Mutating an antibody Fv against a bacterial Hpt domain protein

Target sequence: MNFNEMAETIGLDEQDFREMAELFVSVGVADLDKLREAYANRNCQGVVMSAHSLKGASANLGFNDIYEIARRVEADARAQKLDGAGEAIGELERKLAGISAALGHH

Starting Fv, with each chain numbered sequentially: VH: EVQLVESGGGLVQPGGSLRLSCAASGFTYDDFDSHWVRQAPGKGLEWVASIWPLIDSTSYADSVKGRFTISADTSKNTAYLQMNSLRAEDTAVYYCARNGPGFGGPVPGAFGLAYWGQGTLVTVSS VL: DIQMTQSPSSLSASVGDRVTITCRASQSGIILVAWYQQKPGKAPKLLIYSNKRLASGVPSRFSGSRSGTDFTLTISSLQPEDFATYYCQQFNFFGFIFTFGQGTKVEIK

In silico complex, binder last:
Amino acid sequence: MNFNEMAETIGLDEQDFREMAELFVSVGVADLDKLREAYANRNCQGVVMSAHSLKGASANLGFNDIYEIARRVEADARAQKLDGAGEAIGELERKLAGISAALGHH
Amino acid sequence: EVQLVESGGGLVQPGGSLRLSCAASGFTYDDFDSHWVRQAPGKGLEWVASIWPLIDSTSYADSVKGRFTISADTSKNTAYLQMNSLRAEDTAVYYCARNGPGFGGPVPGAFGLAYWGQGTLVTVSS
Amino acid sequence: DIQMTQSPSSLSASVGDRVTITCRASQSGIILVAWYQQKPGKAPKLLIYSNKRLASGVPSRFSGSRSGTDFTLTISSLQPEDFATYYCQQFNFFGFIFTFGQGTKVEIK
Repeated sequence: MNFNEMAETIGLDEQDFREMAELFVSVGVADLDKLREAYANRNCQGVVMSAHSLKGASANLGFNDIYEIARRVEADARAQKLDGAGEAIGELERKLAGISAALGHH
Repeated sequence: EVQLVESGGGLVQPGGSLRLSCAASGFTYDDFDSHWVRQAPGKGLEWVASIWPLIDSTSYADSVKGRFTISADTSKNTAYLQMNSLRAEDTAVYYCARNGPGFGGPVPGAFGLAYWGQGTLVTVSS
Repeated sequence: DIQMTQSPSSLSASVGDRVTITCRASQSGIILVAWYQQKPGKAPKLLIYSNKRLASGVPSRFSGSRSGTDFTLTISSLQPEDFATYYCQQFNFFGFIFTFGQGTKVEIK
């Protein structure tokens, strides 16, 4: 993961990008917790809202793998389909942890 | 040469409707986004609505939610603002604007509105 | 709702003066601000984006900075063409919401 290259792609210096990535992980973990709770309660609208937030933030920062997972979860939940949401939650958790580790957190 | 041109402004009674257009030219096909910003006479700038067609996302200021709808026809490089249930406080010059060029990912932009149209006046009065 | 409180609302200055305009975000987590200049009857012009980057064609006497939730536009030596109204604007990339400050009018003394 090369934060300097990602920062240049969206016109930021690396320090500013790292601050945005810190916020993204923090808010993303909170969104994932909401997504997990909504999924456990079979709350499709709750899944839509949580996935939508993560989709937008990941798109802005260029975390494209997170963006694609979140986009798919959102679309499926709008169609009232939650079959893949459990697996997606696990994948999102691992990817957020990966970004956190790259920022120097263990 | 980048150019944004607004049209569709005019005089309308309270409760009426107008549709504004923002025609863009000189942009690359991959960086389409559109934003509406308004300015009431003698007042400051107020963001109204935005659309990112690439990610199927729209957003609205609280003051216009439920009354205004932003849309885009990417094949014509044109955005629209449908304004319904107009009120006197909607009287303003309406600008369309766009982010700066040349960024990767699904949401292009330099986090600043680099391109602006000339504005179109909307007057809501009895 | 996120608010951008811009100060001062107006100021008087002479050519050559150093001018500082501040915007404060109402919530933490707002880390991106742009600055615009507007002259009467004209569309706004982007000066600064991403807190501190100069837009194309903007003179180097303009600069932007951030300290926490305080964002600052500085004009190091005011020129006759700099008498205008200045706006800050934040972008909330979680909600896709833009918010402008109320503006600062810079007038000739």

All structures and binding outcomes described here come from computation, and none has been measured.

The first mutant combines light Ser50Leu and light Phe94Met, and predicted affinity decreases sharply. In the parent, Ser50 in CDR-L2 grazes target Gly11 and Leu12, while Phe94 in CDR-L3 rests against target Leu23, Phe24, Val27 and Ala57. The mutant cannot be placed reliably. Methionine may fill that hydrophobic patch less well than a ring, or leucine may crowd the target loop.

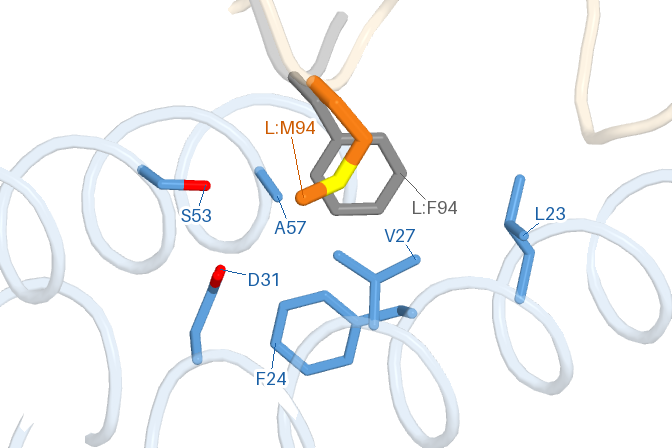
Light Phe94Met near target Leu23, Phe24, Val27 and Ala57, with the mutant laid onto the parent's pose (old side chain gray, new orange, target blue). Throughout, dashed lines are the polar contacts of just the one model drawn; the text follows the consensus of the predictions, so the two can differ.

Light Lys52Asn with light Arg53Val is expected to hurt. In the parent's CDR-L2, Lys52 forms a salt bridge with target Asp13, and Arg53 hydrogen-bonds to the backbone of target Gly11 and Leu12. Neither replacement keeps a stable contact, and a new one between heavy Val107 and target Asn60 does not compensate. Short, neutral side chains seem poorly suited to this acidic loop.

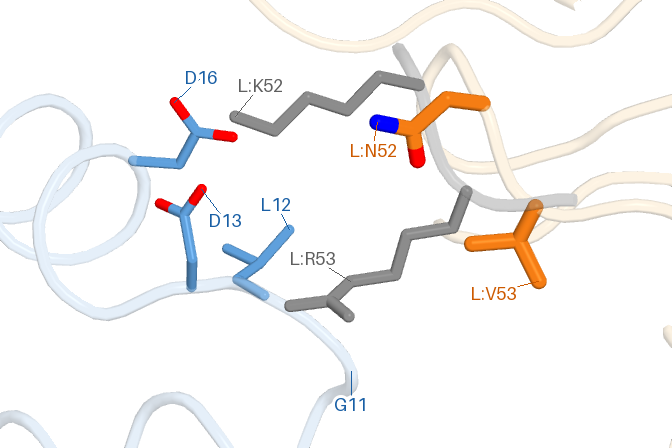
Light Lys52Asn and Arg53Val beside target Gly11, Leu12, Asp13 and Asp16.

Light Phe96Gly leaves predicted affinity about the same, so the parent stays. This CDR-L3 position loses its contact with target Gly56. Elsewhere, heavy Ile55 replaces heavy Pro106 against target Ala59, and light Ile31 reaches target Asp16. The ring appears dispensable.

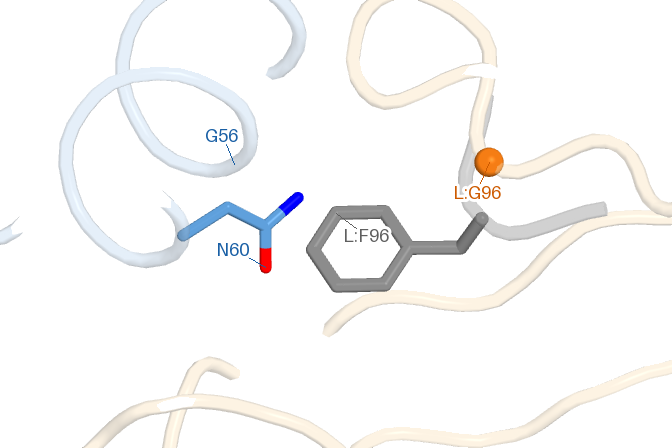
Light Phe96Gly near target Gly56 and Asn60.

Heavy Phe103Thr performs on a par with the parent in silico and is not kept. The CDR-H3 phenylalanine only brushes target Thr9 and Ile10, and threonine still brushes Ile10. A ring so little engaged probably has little to lose.

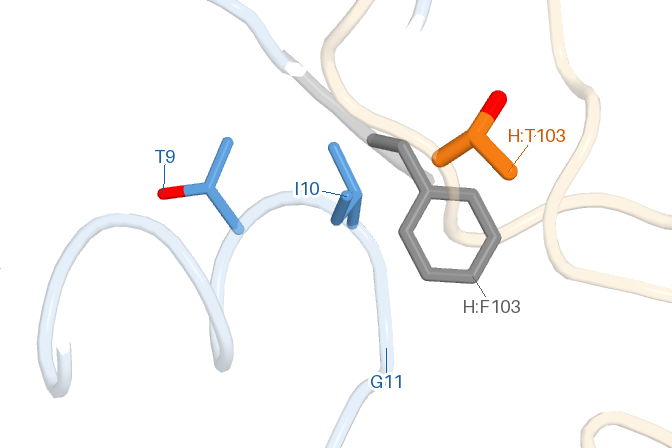
Heavy Phe103Thr near target Thr9, Ile10 and Gly11.

With light Leu32Phe, the modelled interaction is essentially unchanged, and leucine stays. Both side chains sit against target Leu12 and Met20 from CDR-L1. This nonpolar spot seems to accept the larger ring without rewarding it.

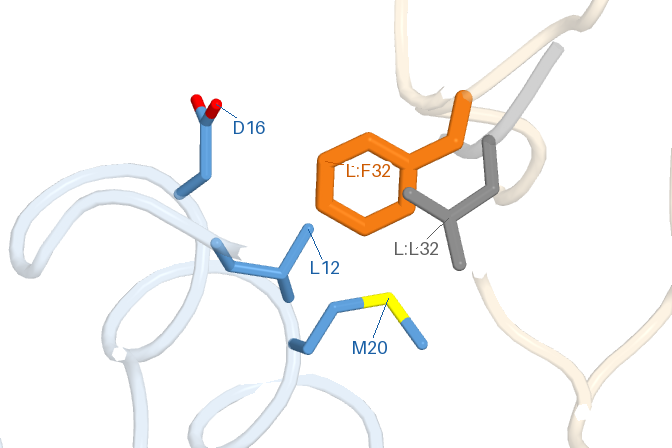
Light Leu32Phe beside target Leu12, Asp16 and Met20.

Light Arg53Lys plus light Phe96Ser is predicted to diminish binding. Lysine keeps the charge but loses arginine's backbone hydrogen bonds, merely skimming target Gly11, Leu12 and Asp13. Ser96 leaves target Gly56 for a faint contact with Asn60, and the pose moves. Since glycine was tolerated at light 96, the loss of arginine's guanidinium group is the likelier cause, though this pair cannot establish that.

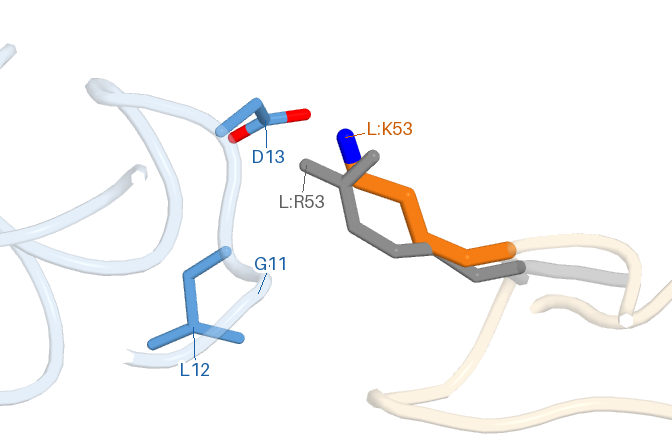
Light Arg53Lys beside target Gly11, Leu12 and Asp13.

Light Ile31Thr underperforms the parent in silico. Isoleucine in CDR-L1 lies against target Glu19 and Met20, whereas threonine only just reaches Met20. A side chain that is both shorter and more polar may cover this helix face poorly.

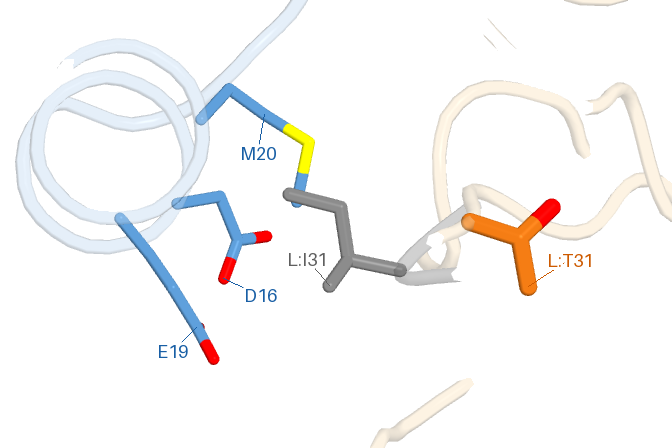
Light Ile31Thr near target Asp16, Glu19 and Met20.

When light Arg53Lys is paired with light Phe94Asn, the modelled interaction gets weaker. No trustworthy pose emerges, so the new contacts are unknown. The mutations remove the arginine that binds the target loop's backbone and put a polar amide where the parent meets target Leu23, Phe24, Val27 and Ala57. Either could be costly.

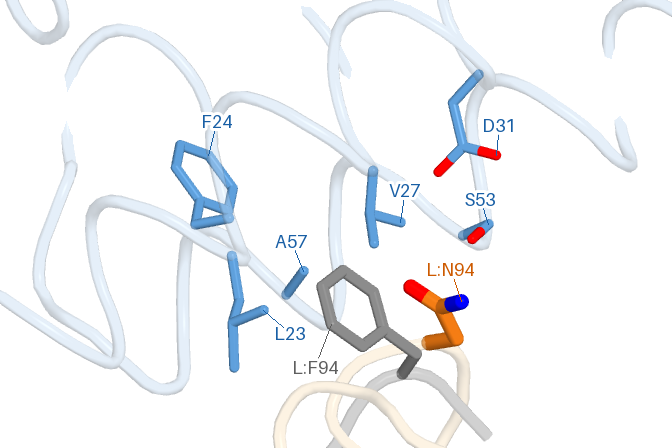
Light Phe94Asn near target Leu23, Phe24, Val27 and Ala57.

Light Phe96Asn is expected to make little difference and is not carried forward. Asparagine exchanges the ring's contact with target Gly56 for a hydrogen bond to target Asn60, and heavy Ile55 picks up target Ala59. As with glycine, the interface seems to manage without an aromatic here.

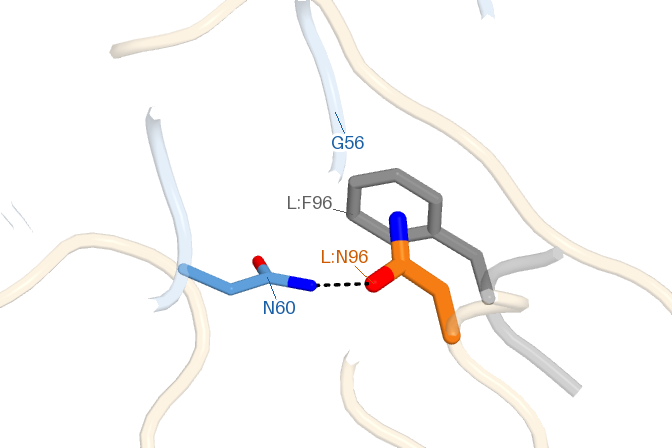
Light Phe96Asn beside target Gly56 and Asn60.

For light Phe93Tyr, predicted affinity decreases. Phe93 in CDR-L3 nestles against target Met20, Asn60 and Leu61, and its backbone hydrogen-bonds to Asn60. Tyrosine retains only a glancing contact with Asn60, and heavy Pro106 loses target Ala59. The site probably has no room or polar partner for the added hydroxyl.

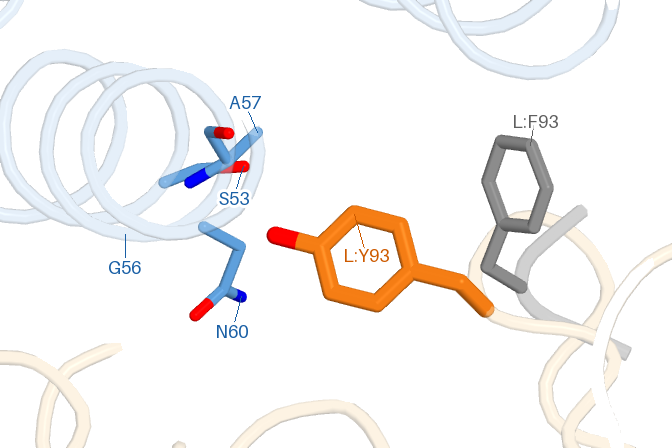
Light Phe93Tyr near target Gly56, Ala57 and Asn60, with the parent laid onto the mutant's pose.

Heavy Phe103Ser together with light Phe93Val is predicted to boost binding, and this mutant becomes the parent. Val93 gives up target Leu61 but keeps Met20, Asn60 and the backbone hydrogen bond. Ser103 just grazes target Thr9. Heavy Val107 gains target Asn60, and light Ile31 gains target Asp16. A compact nonpolar residue at light 93 may let neighboring loops settle closer, which would fit the tyrosine result, but neither mutation is tested alone.

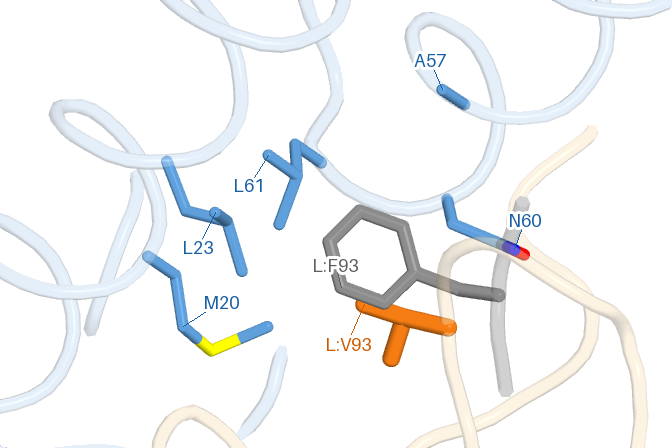
Light Phe93Val among target Met20, Leu23, Ala57, Asn60 and Leu61.

Heavy Asp56Ser with light Phe91Ser is expected to hurt considerably. Asp56 in CDR-H2 lies loosely by target His52 and Lys55, and serine stays near only His52. In CDR-L3, Phe91 leans on target Asn60, while Ser91 has no lasting contact. Light Ile31 also loses target Asp16, and light Ser50 loses both its hydrogen bond to the target Ile10 backbone and its contact with Gly11. These wider losses suggest that Phe91 supports the light-chain loops, although removing a negative charge near target Lys55 may also matter.

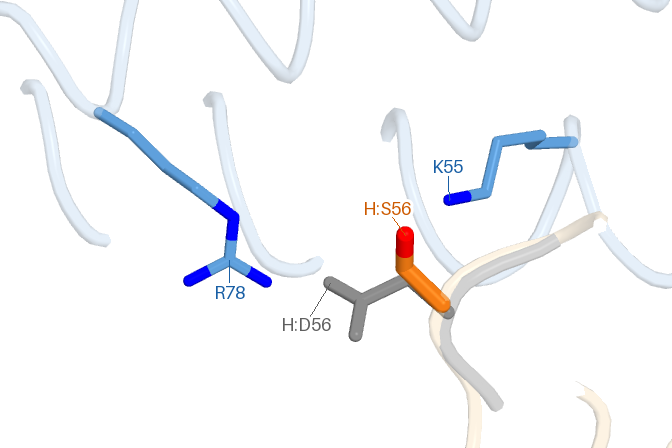
Heavy Asp56Ser shown with target Lys55 and Arg78.

Light Ile31Arg roughly matches the parent in silico and is not adopted. Isoleucine contacts target Asp16 and Met20, while arginine only skims Met20. The contacts do not explain why this is tolerated when threonine was not. A positive charge near the acidic helix face may offset the lost packing, though no salt bridge appears.

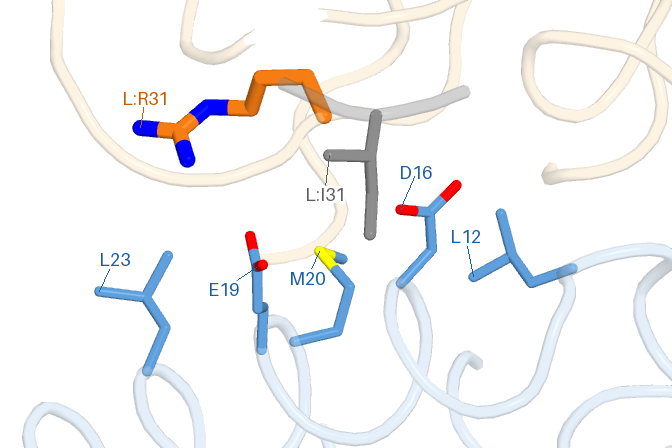
Light Ile31Arg near target Asp16, Glu19 and Met20.

With light Ser50Arg, the modelled interaction gets much weaker. Arginine keeps serine's hydrogen bond to the target Ile10 backbone but lies against Ile10 instead of Gly11. Light Arg53 loses a salt bridge with target Glu8, and light Phe96 loses target Asn60. Bulk here probably disturbs the fit around the target loop, consistent with the earlier mutant containing Ser50Leu.

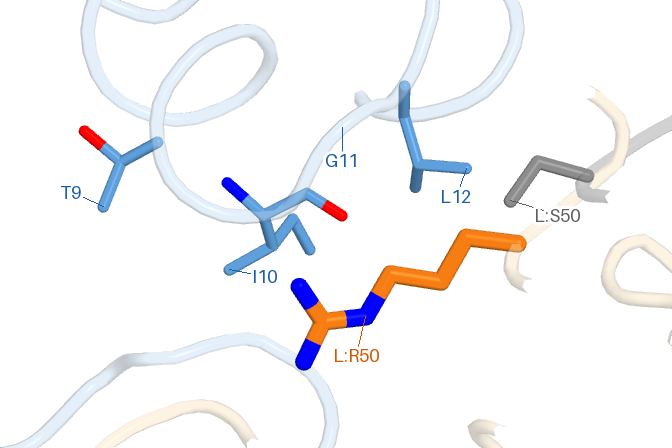
Light Ser50Arg beside target Thr9, Ile10, Gly11 and Leu12.

Heavy Ser57Gly combined with light Phe96Asp underperforms by a wide margin in silico. Heavy 57 in CDR-H2 loses its slight contact with target His52, and light 96 loses target Gly56 and Asn60. Light Ile31 lets go of target Asp16, and light Ser50 of target Ile10 and Gly11. Glycine and asparagine were tolerated at light 96 in the earlier parent, so losing the ring seems insufficient as an explanation. An unpaired charge there, or a more flexible CDR-H2, could be responsible.

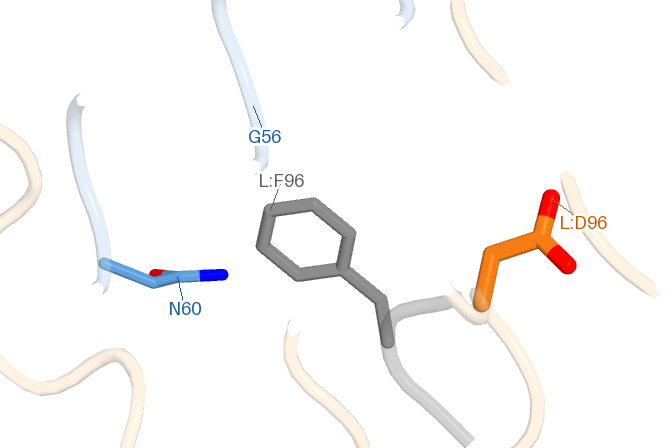
Light Phe96Asp near target Gly56 and Asn60.

Heavy Asp56Phe plus light Lys52Glu is predicted to diminish binding greatly. Phe56 only brushes target Lys55. Glu52 replaces the salt bridge to target Asp13 with a negative charge close to both Asp13 and Asp16, and light Arg53 loses its salt bridge with target Glu8. Repulsion is a plausible cause, but both mutants that remove heavy Asp56 fare poorly, so that loss may contribute.

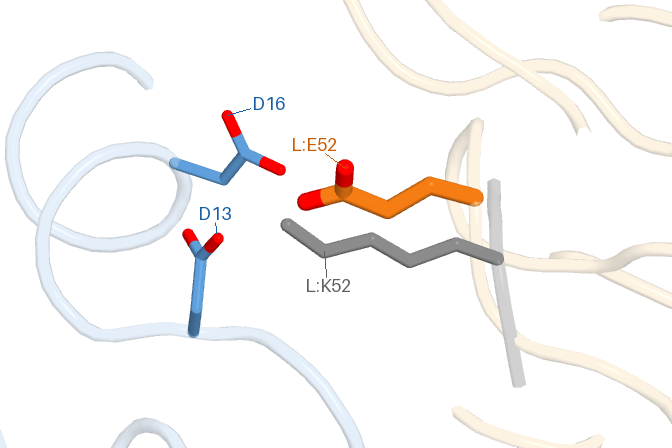
Light Lys52Glu beside target Asp13 and Asp16.

With heavy Ile55Leu, predicted affinity increases substantially, and the mutation is kept. Leucine in CDR-H2 preserves the backbone hydrogen bond to target Lys55 and the contact with target Tyr67, and adds target Ala59. Nearby, heavy Ser57 now hydrogen-bonds to target His52. Leucine branches farther from the backbone than isoleucine, which may fit this surface better and help seat the loop.

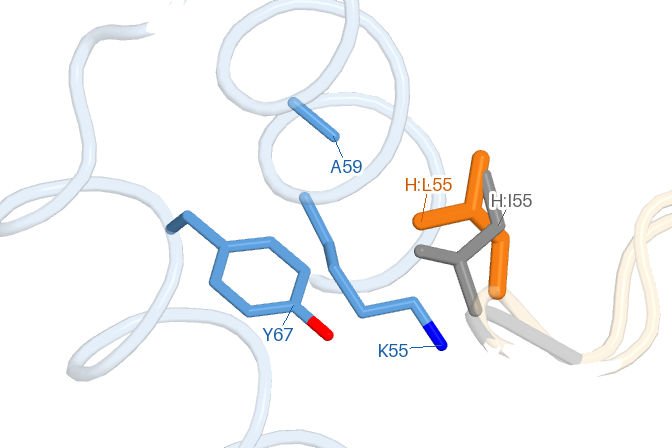
Heavy Ile55Leu beside target Lys55, Ala59 and Tyr67.

This mutant is the best design overall. It carries heavy Ile55Leu, heavy Phe103Ser and light Phe93Val, has a confidently modelled interface, and far outperforms the starting Fv in silico.

Final sequence: VH: EVQLVESGGGLVQPGGSLRLSCAASGFTYDDFDSHWVRQAPGKGLEWVASIWPLLDSTSYADSVKGRFTISADTSKNTAYLQMNSLRAEDTAVYYCARNGPGSGGPVPGAFGLAYWGQGTLVTVSS VL: DIQMTQSPSSLSASVGDRVTITCRASQSGIILVAWYQQKPGKAPKLLIYSNKRLASGVPSRFSGSRSGTDFTLTISSLQPEDFATYYCQQFNVFGFIFTFGQGTKVEIK

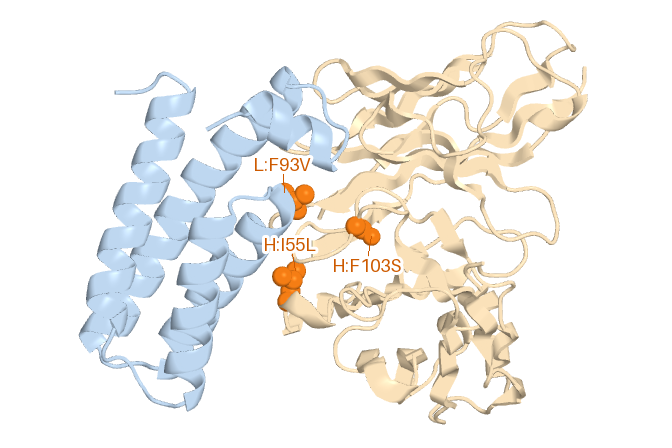
The final complex, with the target pale blue, the Fv pale orange and side chains that differ from the start as orange spheres.

Along the target's acidic stretch, the predictions favor light Lys52 against Asp13 and light Arg53 against Glu8 and the Gly11 backbone. Light Asn51 and framework Arg66 complete this network by meeting target Asp16, with Arg66 also reaching Glu19. A small serine at light 50 suits the close approach to the target Ile10 backbone.

On the target's nonpolar surface, the predictions favor light Phe94 over Met20, Leu23, Phe24, Val27 and Ala57, with a compact valine at light 93 by Met20 and Asn60. Light 32 takes leucine or phenylalanine, and light 31 isoleucine or arginine. On the heavy side, leucine is preferred at 55 against target Ala59 and Tyr67, with Ser57 bonding to target His52. Heavy 103 tolerates small polar residues, and light 96 tolerates glycine or asparagine.

The clearest things to avoid, by these predictions, are arginine at light 50, tyrosine at light 93 and threonine at light 31. Paired mutations also argue, less directly, against acids at light 52 or 96 and against replacing light Arg53, Phe91 or Phe94, or heavy Asp56.